# Reshaping a Nanobody Interface on a Ferredoxin-Domain Protein, One Step at a Time

The target is a (2Fe-2S) ferredoxin domain-containing protein from bacteria. The binder is a nanobody of 120 residues, numbered here sequentially along its chain.

Target sequence: MDKIKSIEELRKLRETAQSFLKARQGEAKVKIYISMGTVGIAAGARDVLLAILDELQKRNFTDVQIIERGSMGLDIEEPVVAVERDGVKVYYGHVTPEMAREIVASHVINGQIVSDWVIAKE

Starting design: EVQLVESGGGLVQPGGSLRLSCAASGFTFTSYSMAWFRQAPGKEREFVAESYSPTLMVYGASVVGRFTMSRDDSKNTVYLQMNSLRAEDTAVYYCAARPRNSPDWEFEYWGQGTLVTVSS

Modelled complex:
């Protein structure tokens, strides 16, 4: 029946578009890491993550992969946010929600490292 | 009244793939962040992935690059595509929901879980 075929064709087109979006996310230009171990959470890492997500959403920036992990070995500096782009991974320490929004705007989106808050690079 | 129903778990060989689904009902789906957690025997529950919105996803470091979360607001459903499965991915996988903009990171609703076993 042509109607059933049309519905199936529409579903396939939708699934293809979603697959392209997933592939782009897997190859995102920018990666954001946030330490969400016990120390990071106690220091406010969840509020930092929410600020990152909210700022990305407001700016409609989706070419990003966000990774939650345990300690990055910098527990005394928690909350720690790392940004990886252009072959460089930069670590920021003692990150507040306000700092996180600036890191998103300056470094994540525009490629400008916020030098005053950097605690490590690799 | 609120239900999160996971499906798609099963037995798979290392290197294989599975797709999990979680159908949600009883709340305003578009106002919630949806997540996947997993728990292996004898271990604490581990964050796997979160869909903050249809376009913003967060992944745990142990699954990033292998798992892809997606969200269909028109069907009140989230998915977890699991590729390149390893023995350490063996766990019960849970769907969970929290209000998107709540300052509380607590997940209000949890499914019953679906078992994924990765074994040769």

The nanobody sits across a helical stretch of the target (Arg46 to Gln57), the loop that follows (Phe61 and Thr62) and a strand (Val64 to Arg69). Most of its contacts come from CDR2. There, binder Tyr52 packs on target Leu53 and Gln57, while binder Ser53 hydrogen-bonds to Gln57. Binder Thr55 packs on target Thr62, and binder Leu56 packs on target Leu53, Leu56 and Gln57. Binder Val58 rests on target Leu53 and Ile66.

Next along the chain, the backbone of binder Tyr59 hydrogen-bonds with the backbone of target Ile66 and Glu68, and binder Ala61 pairs with Glu68 in the same way while packing on Arg69. Two more framework residues join in: Phe47 against target Glu68, and Val64 against target Gln65 and Ile67. From CDR3, binder Trp105 covers target Arg46, Leu49 and Leu50.

All structures and binding outcomes described here are computer predictions, not laboratory measurements. Each step is compared with the parent, the best design so far.

## Step 1: Y52N + S53P + L56Y

These three CDR2 mutations together are expected to reduce affinity greatly, so the parent remains the starting design. In the parent, Tyr52 and Leu56 pack on the target helix around Leu53 and Gln57, and Ser53 hydrogen-bonds to Gln57. The triple variant has no reliable predicted placement, so its new contacts cannot be read. One plausible factor is the loss of a polar side chain at 53, since proline cannot replace serine's hydrogen bond, but the three changes cannot be separated here.

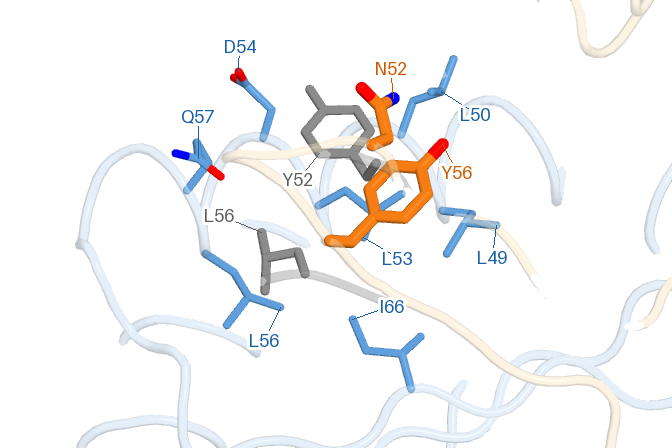
Y52N and L56Y laid onto the earlier design's pose, near target Leu53, Leu56 and Gln57, with the old side chains gray, the new ones orange and the target's residues blue. Each close-up shows one of several predicted models, with close polar atoms joined by dashes; the description keeps to bonds found in a majority of the models.

## Step 2: L56A

The single mutation L56A, in CDR2, is far inferior to the parent by the score and is not kept. Leu56 of the binder lies against target Leu53, Leu56 and Gln57. With alanine there, the model no longer settles on a trustworthy pose. Alanine is nonpolar too, but much smaller, so the likely problem is lost packing surface.

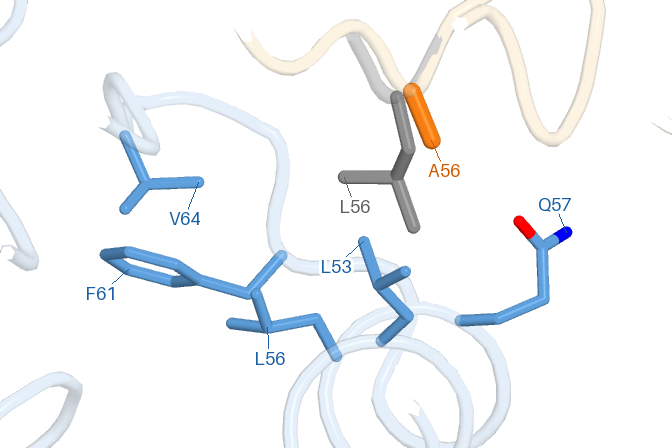
L56A laid onto the earlier design's pose, beside target Leu53, Leu56 and Gln57.

## Step 3: V58Y

V58Y, also in CDR2, is predicted to destabilize the complex strongly, and valine stays in the parent. Val58 packs on target Leu53 and Ile66, a helix residue and a strand residue. No dependable pose emerges for the tyrosine variant. Tyrosine is far bulkier than valine, and the space beside these two residues may not admit it.

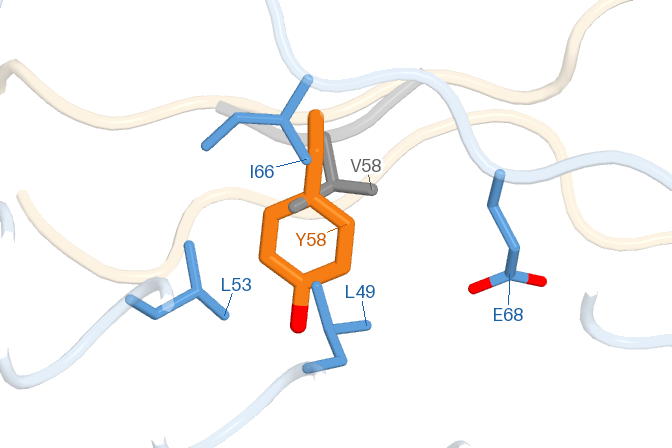
V58Y laid onto the earlier design's pose, near target Leu53 and Ile66.

## Step 4: S53N

S53N, in CDR2, is expected to enhance affinity, and Asn53 is carried forward into a new parent. Serine hydrogen-bonds to target Gln57, and asparagine does the same. The listed contact is therefore unchanged and does not by itself account for the gain. Asparagine's longer polar side chain may simply suit the glutamine better.

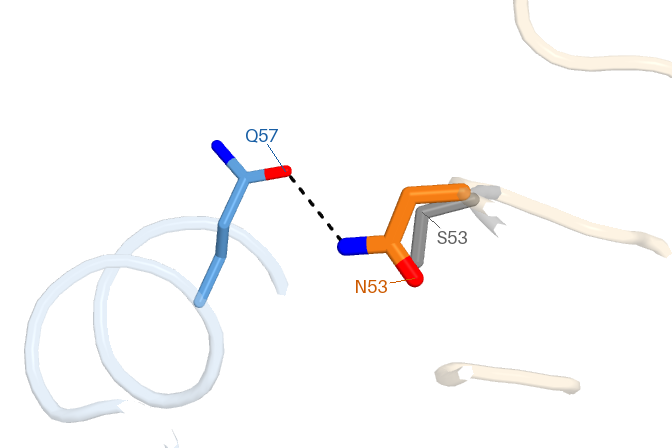
S53N beside target Gln57.

## Step 5: W105Y

By the score, W105Y in CDR3 is superior to the parent, and Tyr105 is carried forward alongside Asn53. In the parent, Trp105 packs on target Arg46 and Leu50; the new tyrosine packs on Arg46, Leu49 and Leu50. The whole pose shifts as well, so the gain need not come from this side chain alone. A reasonable inference is that a smaller aromatic ring, with a polar hydroxyl, fits this mixed patch of arginine and leucines at least as well as the larger indole.

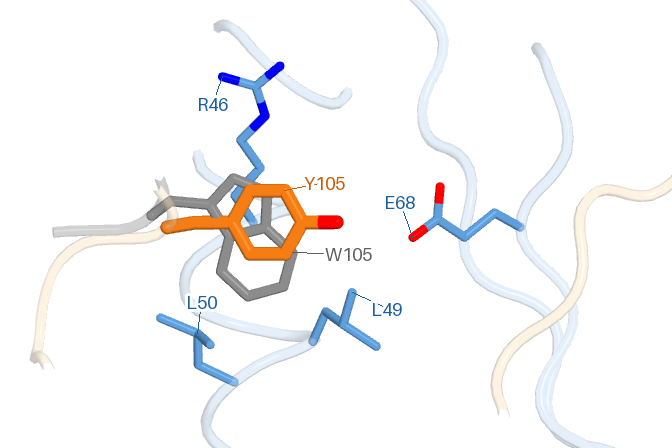
W105Y, with the old binder laid onto the new pose, near target Arg46, Leu49 and Leu50.

## Step 6: S102K

S102K, in CDR3, is predicted to destabilize the complex by a wide margin, so Ser102 stays. Serine makes only marginal contact with target Leu50, and lysine does no more. Elsewhere, binder Val58 stops packing on target Glu68, while binder Glu50 is no longer close to that same acidic residue, which ought to be a relief. These small changes do not fully explain so large a drop. A charged side chain gains little beside a leucine, which may be part of the cost.

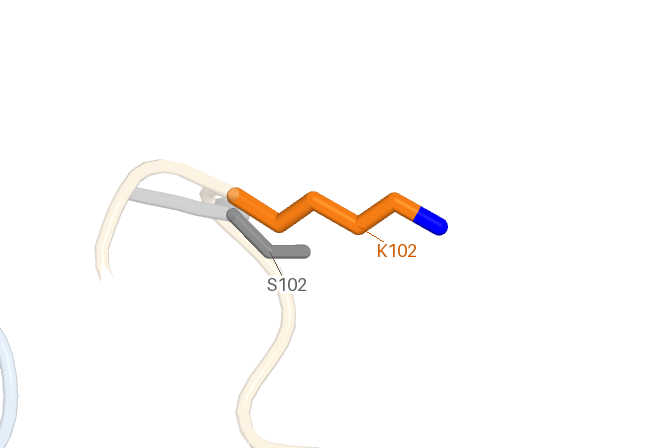
S102K in CDR3, with no target residue close enough to be drawn.

## Step 7: Y52S

The mutation Y52S, in CDR2, is expected to reduce affinity severely, and the parent is unchanged. Tyr52 packs on target Leu53 and Gln57, and the serine variant yields no pose that can be trusted. Here position 52 is changed alone, so the loss belongs to this mutation. Serine is small and has no aromatic ring to cover the leucine.

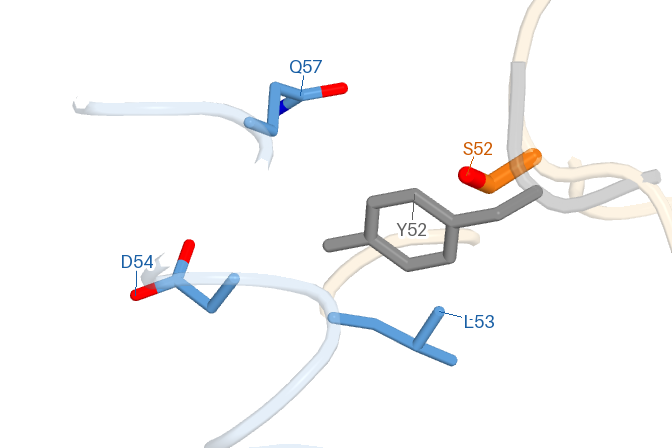
Y52S laid onto the earlier design's pose, beside target Leu53 and Gln57.

## Step 8: T55V

T55V, in CDR2, leaves the predicted affinity essentially level with the parent's, and threonine is retained. Both side chains pack on target Thr62. Valine and threonine are close in size, and exchanging a hydroxyl for a methyl appears to matter little here.

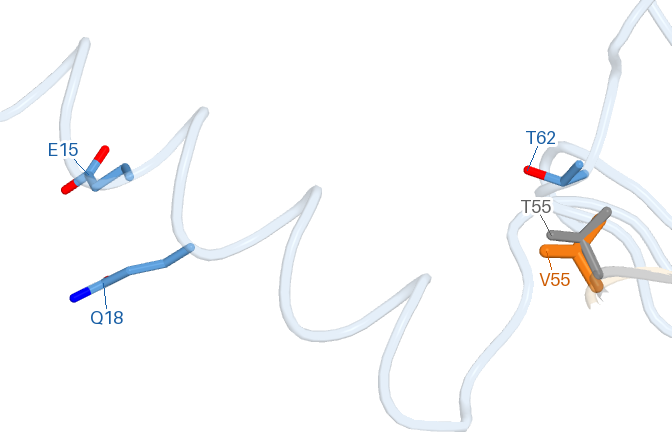
T55V near target Thr62, with Glu15 and Gln18 also drawn.

## Step 9: Y59N

Y59N, at the end of CDR2, is far inferior to the parent by the score and is set aside. Residue 59 keeps its backbone hydrogen bonds with target Ile66 and Glu68, which do not depend on the side chain. Around it, binder Tyr52 gains a hydrogen bond to target Gln57 as Asn53 loses its own, and binder Val64 no longer packs on target Gln65. These exchanges look too modest to explain the size of the loss. Losing the large aromatic side chain may disturb the binder's local shape, though the contacts do not show this.

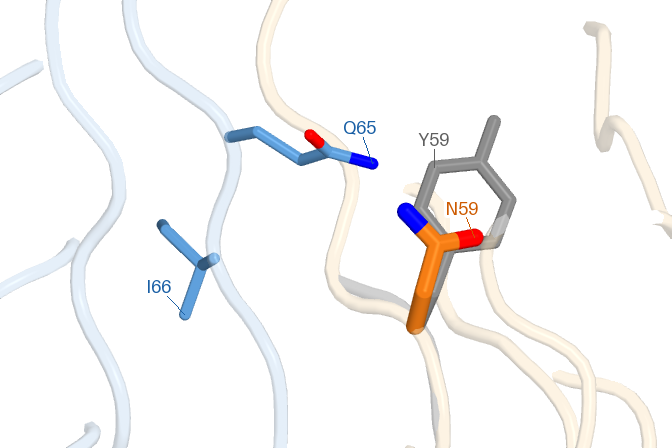
Y59N beside target Gln65 and Ile66.

## Step 10: S102E

With S102E in CDR3, the complex is predicted to be destabilized, clearly though less drastically than with lysine at the same position. The parent keeps Ser102. Glutamate, like serine, only grazes target Leu50, so the contacts give no direct explanation. As with lysine, a charge placed next to a leucine has little to pair with.

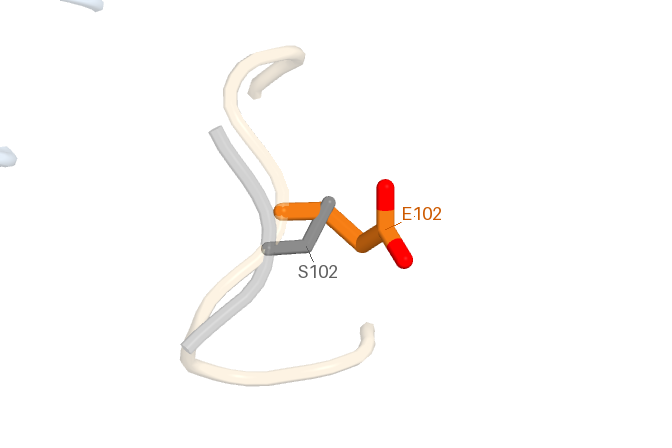
S102E in CDR3, with no target residue close enough to be drawn.

## Step 11: S31D + T55G + M57L

Together, S31D in CDR1 and T55G and M57L in CDR2 are expected to enhance affinity, and all three are carried forward. Residue 31 has no steady target contact before or after. Gly55 barely meets target Thr62, where threonine had packed, but neighboring binder Leu56 now packs on Thr62 instead. Residue 57 stays at the fringe of target Ile66 as either methionine or leucine. Glycine's lack of a side chain may make room for Leu56, but the gain belongs to the trio and cannot be assigned to one member.

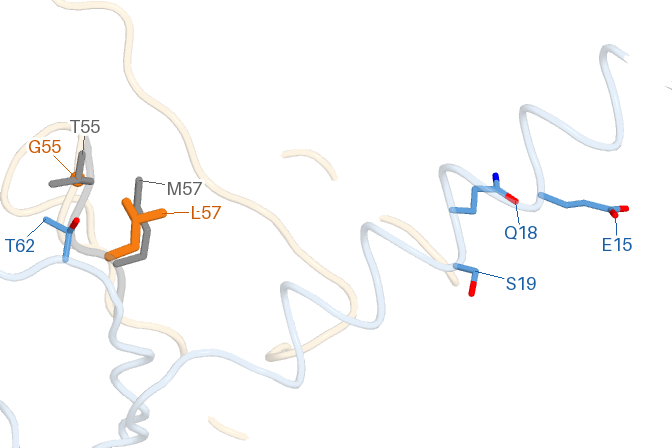
T55G and M57L, with target Thr62 and the nearby Glu15, Gln18 and Ser19.

## Step 12: V58Y

V58Y, now made in the newer parent, is again predicted to destabilize the complex greatly, and Val58 is kept. Valine packs on target Leu53, Ile66 and Glu68; tyrosine packs on Leu49, Ile66 and Glu68, giving up Leu53. Binder Val64 also loses its packing on target Ile67, and the hydrogen bond to target Gln57 passes from Asn53 to Tyr52. Binder Glu50 does move away from target Glu68, but this potential benefit does not rescue the design. The bulk of tyrosine again seems the likeliest difficulty.

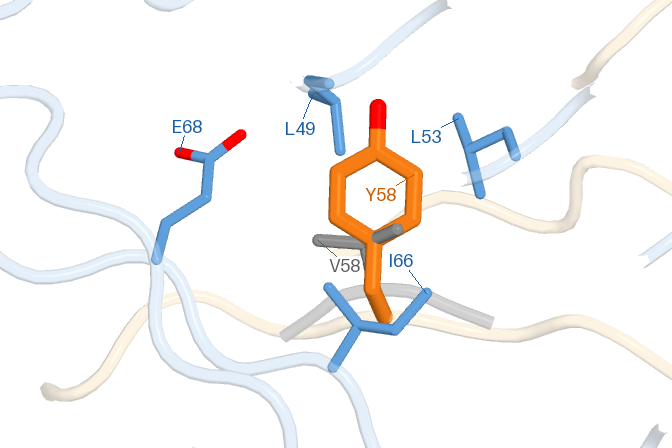
V58Y near target Leu49, Leu53, Ile66 and Glu68.

## Step 13: L56D

L56D, in CDR2, is far inferior by the score, leaving the parent as it was. In this parent, binder Leu56 packs on target Leu56, Gln57 and Thr62. The aspartate variant has no pose firm enough to interpret. A negative charge is a poor substitute for a nonpolar side chain that packs against leucine.

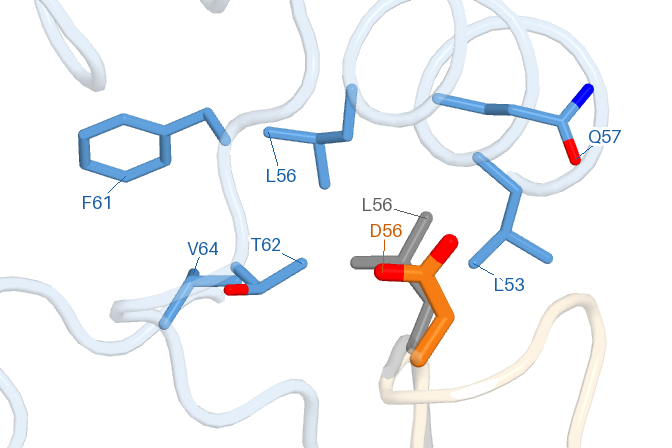
L56D laid onto the earlier design's pose, near target Leu56, Gln57 and Thr62.

## Step 14: Y52R

Y52R, in CDR2, is expected to reduce affinity sharply, so Tyr52 remains. The tyrosine packs on target Leu53 and Gln57, whereas the arginine variant cannot be placed with confidence. Arginine is long enough to reach, but it is charged and lacks an aromatic ring, which suggests that length alone is not sufficient.

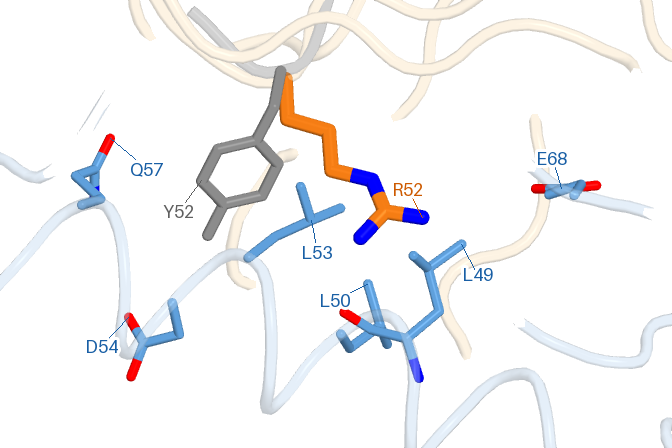
Y52R laid onto the earlier design's pose, around target Leu53 and Gln57.

## Step 15: Y52M + G55L + Y105D

This combination of two CDR2 mutations and one in CDR3 is predicted to destabilize the complex greatly, and none is kept. In the parent, Tyr52 packs on target Leu53 and Gln57, Gly55 scarcely meets Thr62, and Tyr105 packs on Arg46, Leu49 and Leu50. No credible pose is found for the variant, and the separate contributions stay unknown. Aspartate at 105 would remove the aromatic surface facing the two leucines, a probable cost.

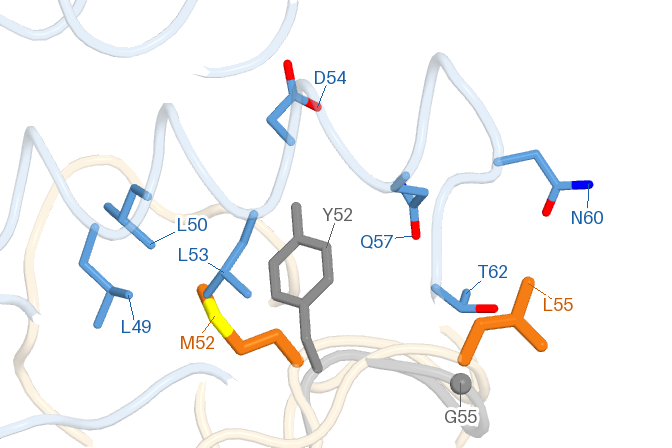
Y52M and G55L laid onto the earlier design's pose, near target Leu53, Gln57 and Thr62.

## Step 16: Y52H + V58F + Y59D

By the score, these three CDR2 mutations together are far inferior, and the parent stands. They replace Tyr52 on target Leu53 and Gln57, Val58 on target Leu53, Ile66 and Glu68, and Tyr59, whose backbone pairs with Ile66 and Glu68. The variant has no dependable placement, so blame cannot be divided. Phenylalanine at 58 does bring back the aromatic bulk that tyrosine introduced there.

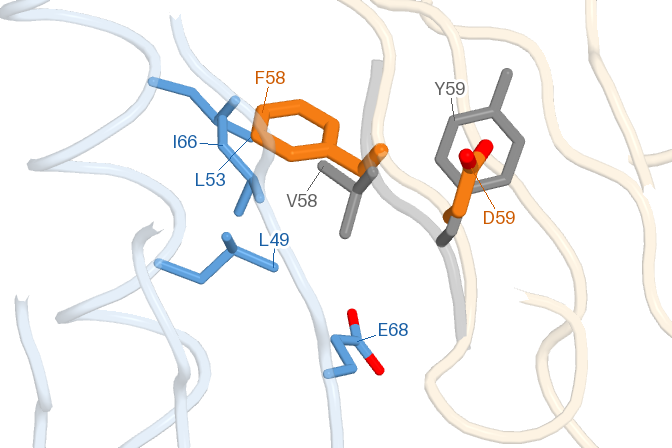
V58F and Y59D laid onto the earlier design's pose, near target Leu53, Ile66 and Glu68.

## The Final Design

The best design is the parent left by Step 11. It carries S31D + T55G + M57L + S53N + W105Y and is predicted to bind far better than the starting design.

Final design: EVQLVESGGGLVQPGGSLRLSCAASGFTFTDYSMAWFRQAPGKEREFVAESYNPGLLVYGASVVGRFTMSRDDSKNTVYLQMNSLRAEDTAVYYCAARPRNSPDYEFEYWGQGTLVTVSS

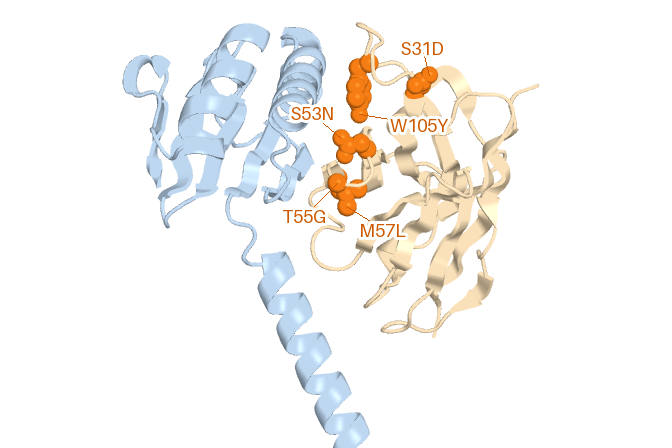
The whole final complex, with the target pale blue, the binder pale orange and the side chains that differ from the start shown as orange spheres.

## What This Target Wants from a Binder

The predictions favor a CDR2 that presents a particular side chain at each of several positions. At 52, they favor tyrosine against target Leu53 and Gln57: serine and arginine each fail alone, while asparagine, methionine and histidine fail only in company. At 53, a polar residue that hydrogen-bonds to target Gln57 suits the site, with asparagine preferred to serine.

Position 56 calls for leucine, since alanine appears too small and aspartate too polar; tyrosine was tried only within a losing trio. Position 58 calls for compact valine between helix and strand. Tyrosine fails there in two different parents, and phenylalanine fails in combination. Tyrosine is also favored at 59, although the contacts do not reveal why.

Position 55 is more forgiving: valine matches threonine, and glycine belongs to a successful trio, though leucine appears in a failed one. In CDR3, tyrosine at 105 is favored over tryptophan against target Arg46, Leu49 and Leu50, and small, uncharged serine at 102 is favored over lysine or glutamate.

The framework contacts from Phe47, Ala61 and Val64 persist in the final design but were never varied, so their importance is untested. So is Glu50, which sits near target Glu68 with the same charge and remains a possible weakness. The separate worth of Asp31, Gly55 and Leu57 is also open. On the evidence of these predictions, the changes to avoid are bulk at 58, charge at 56 or 102, and loss of the aromatic ring at 52 or 59.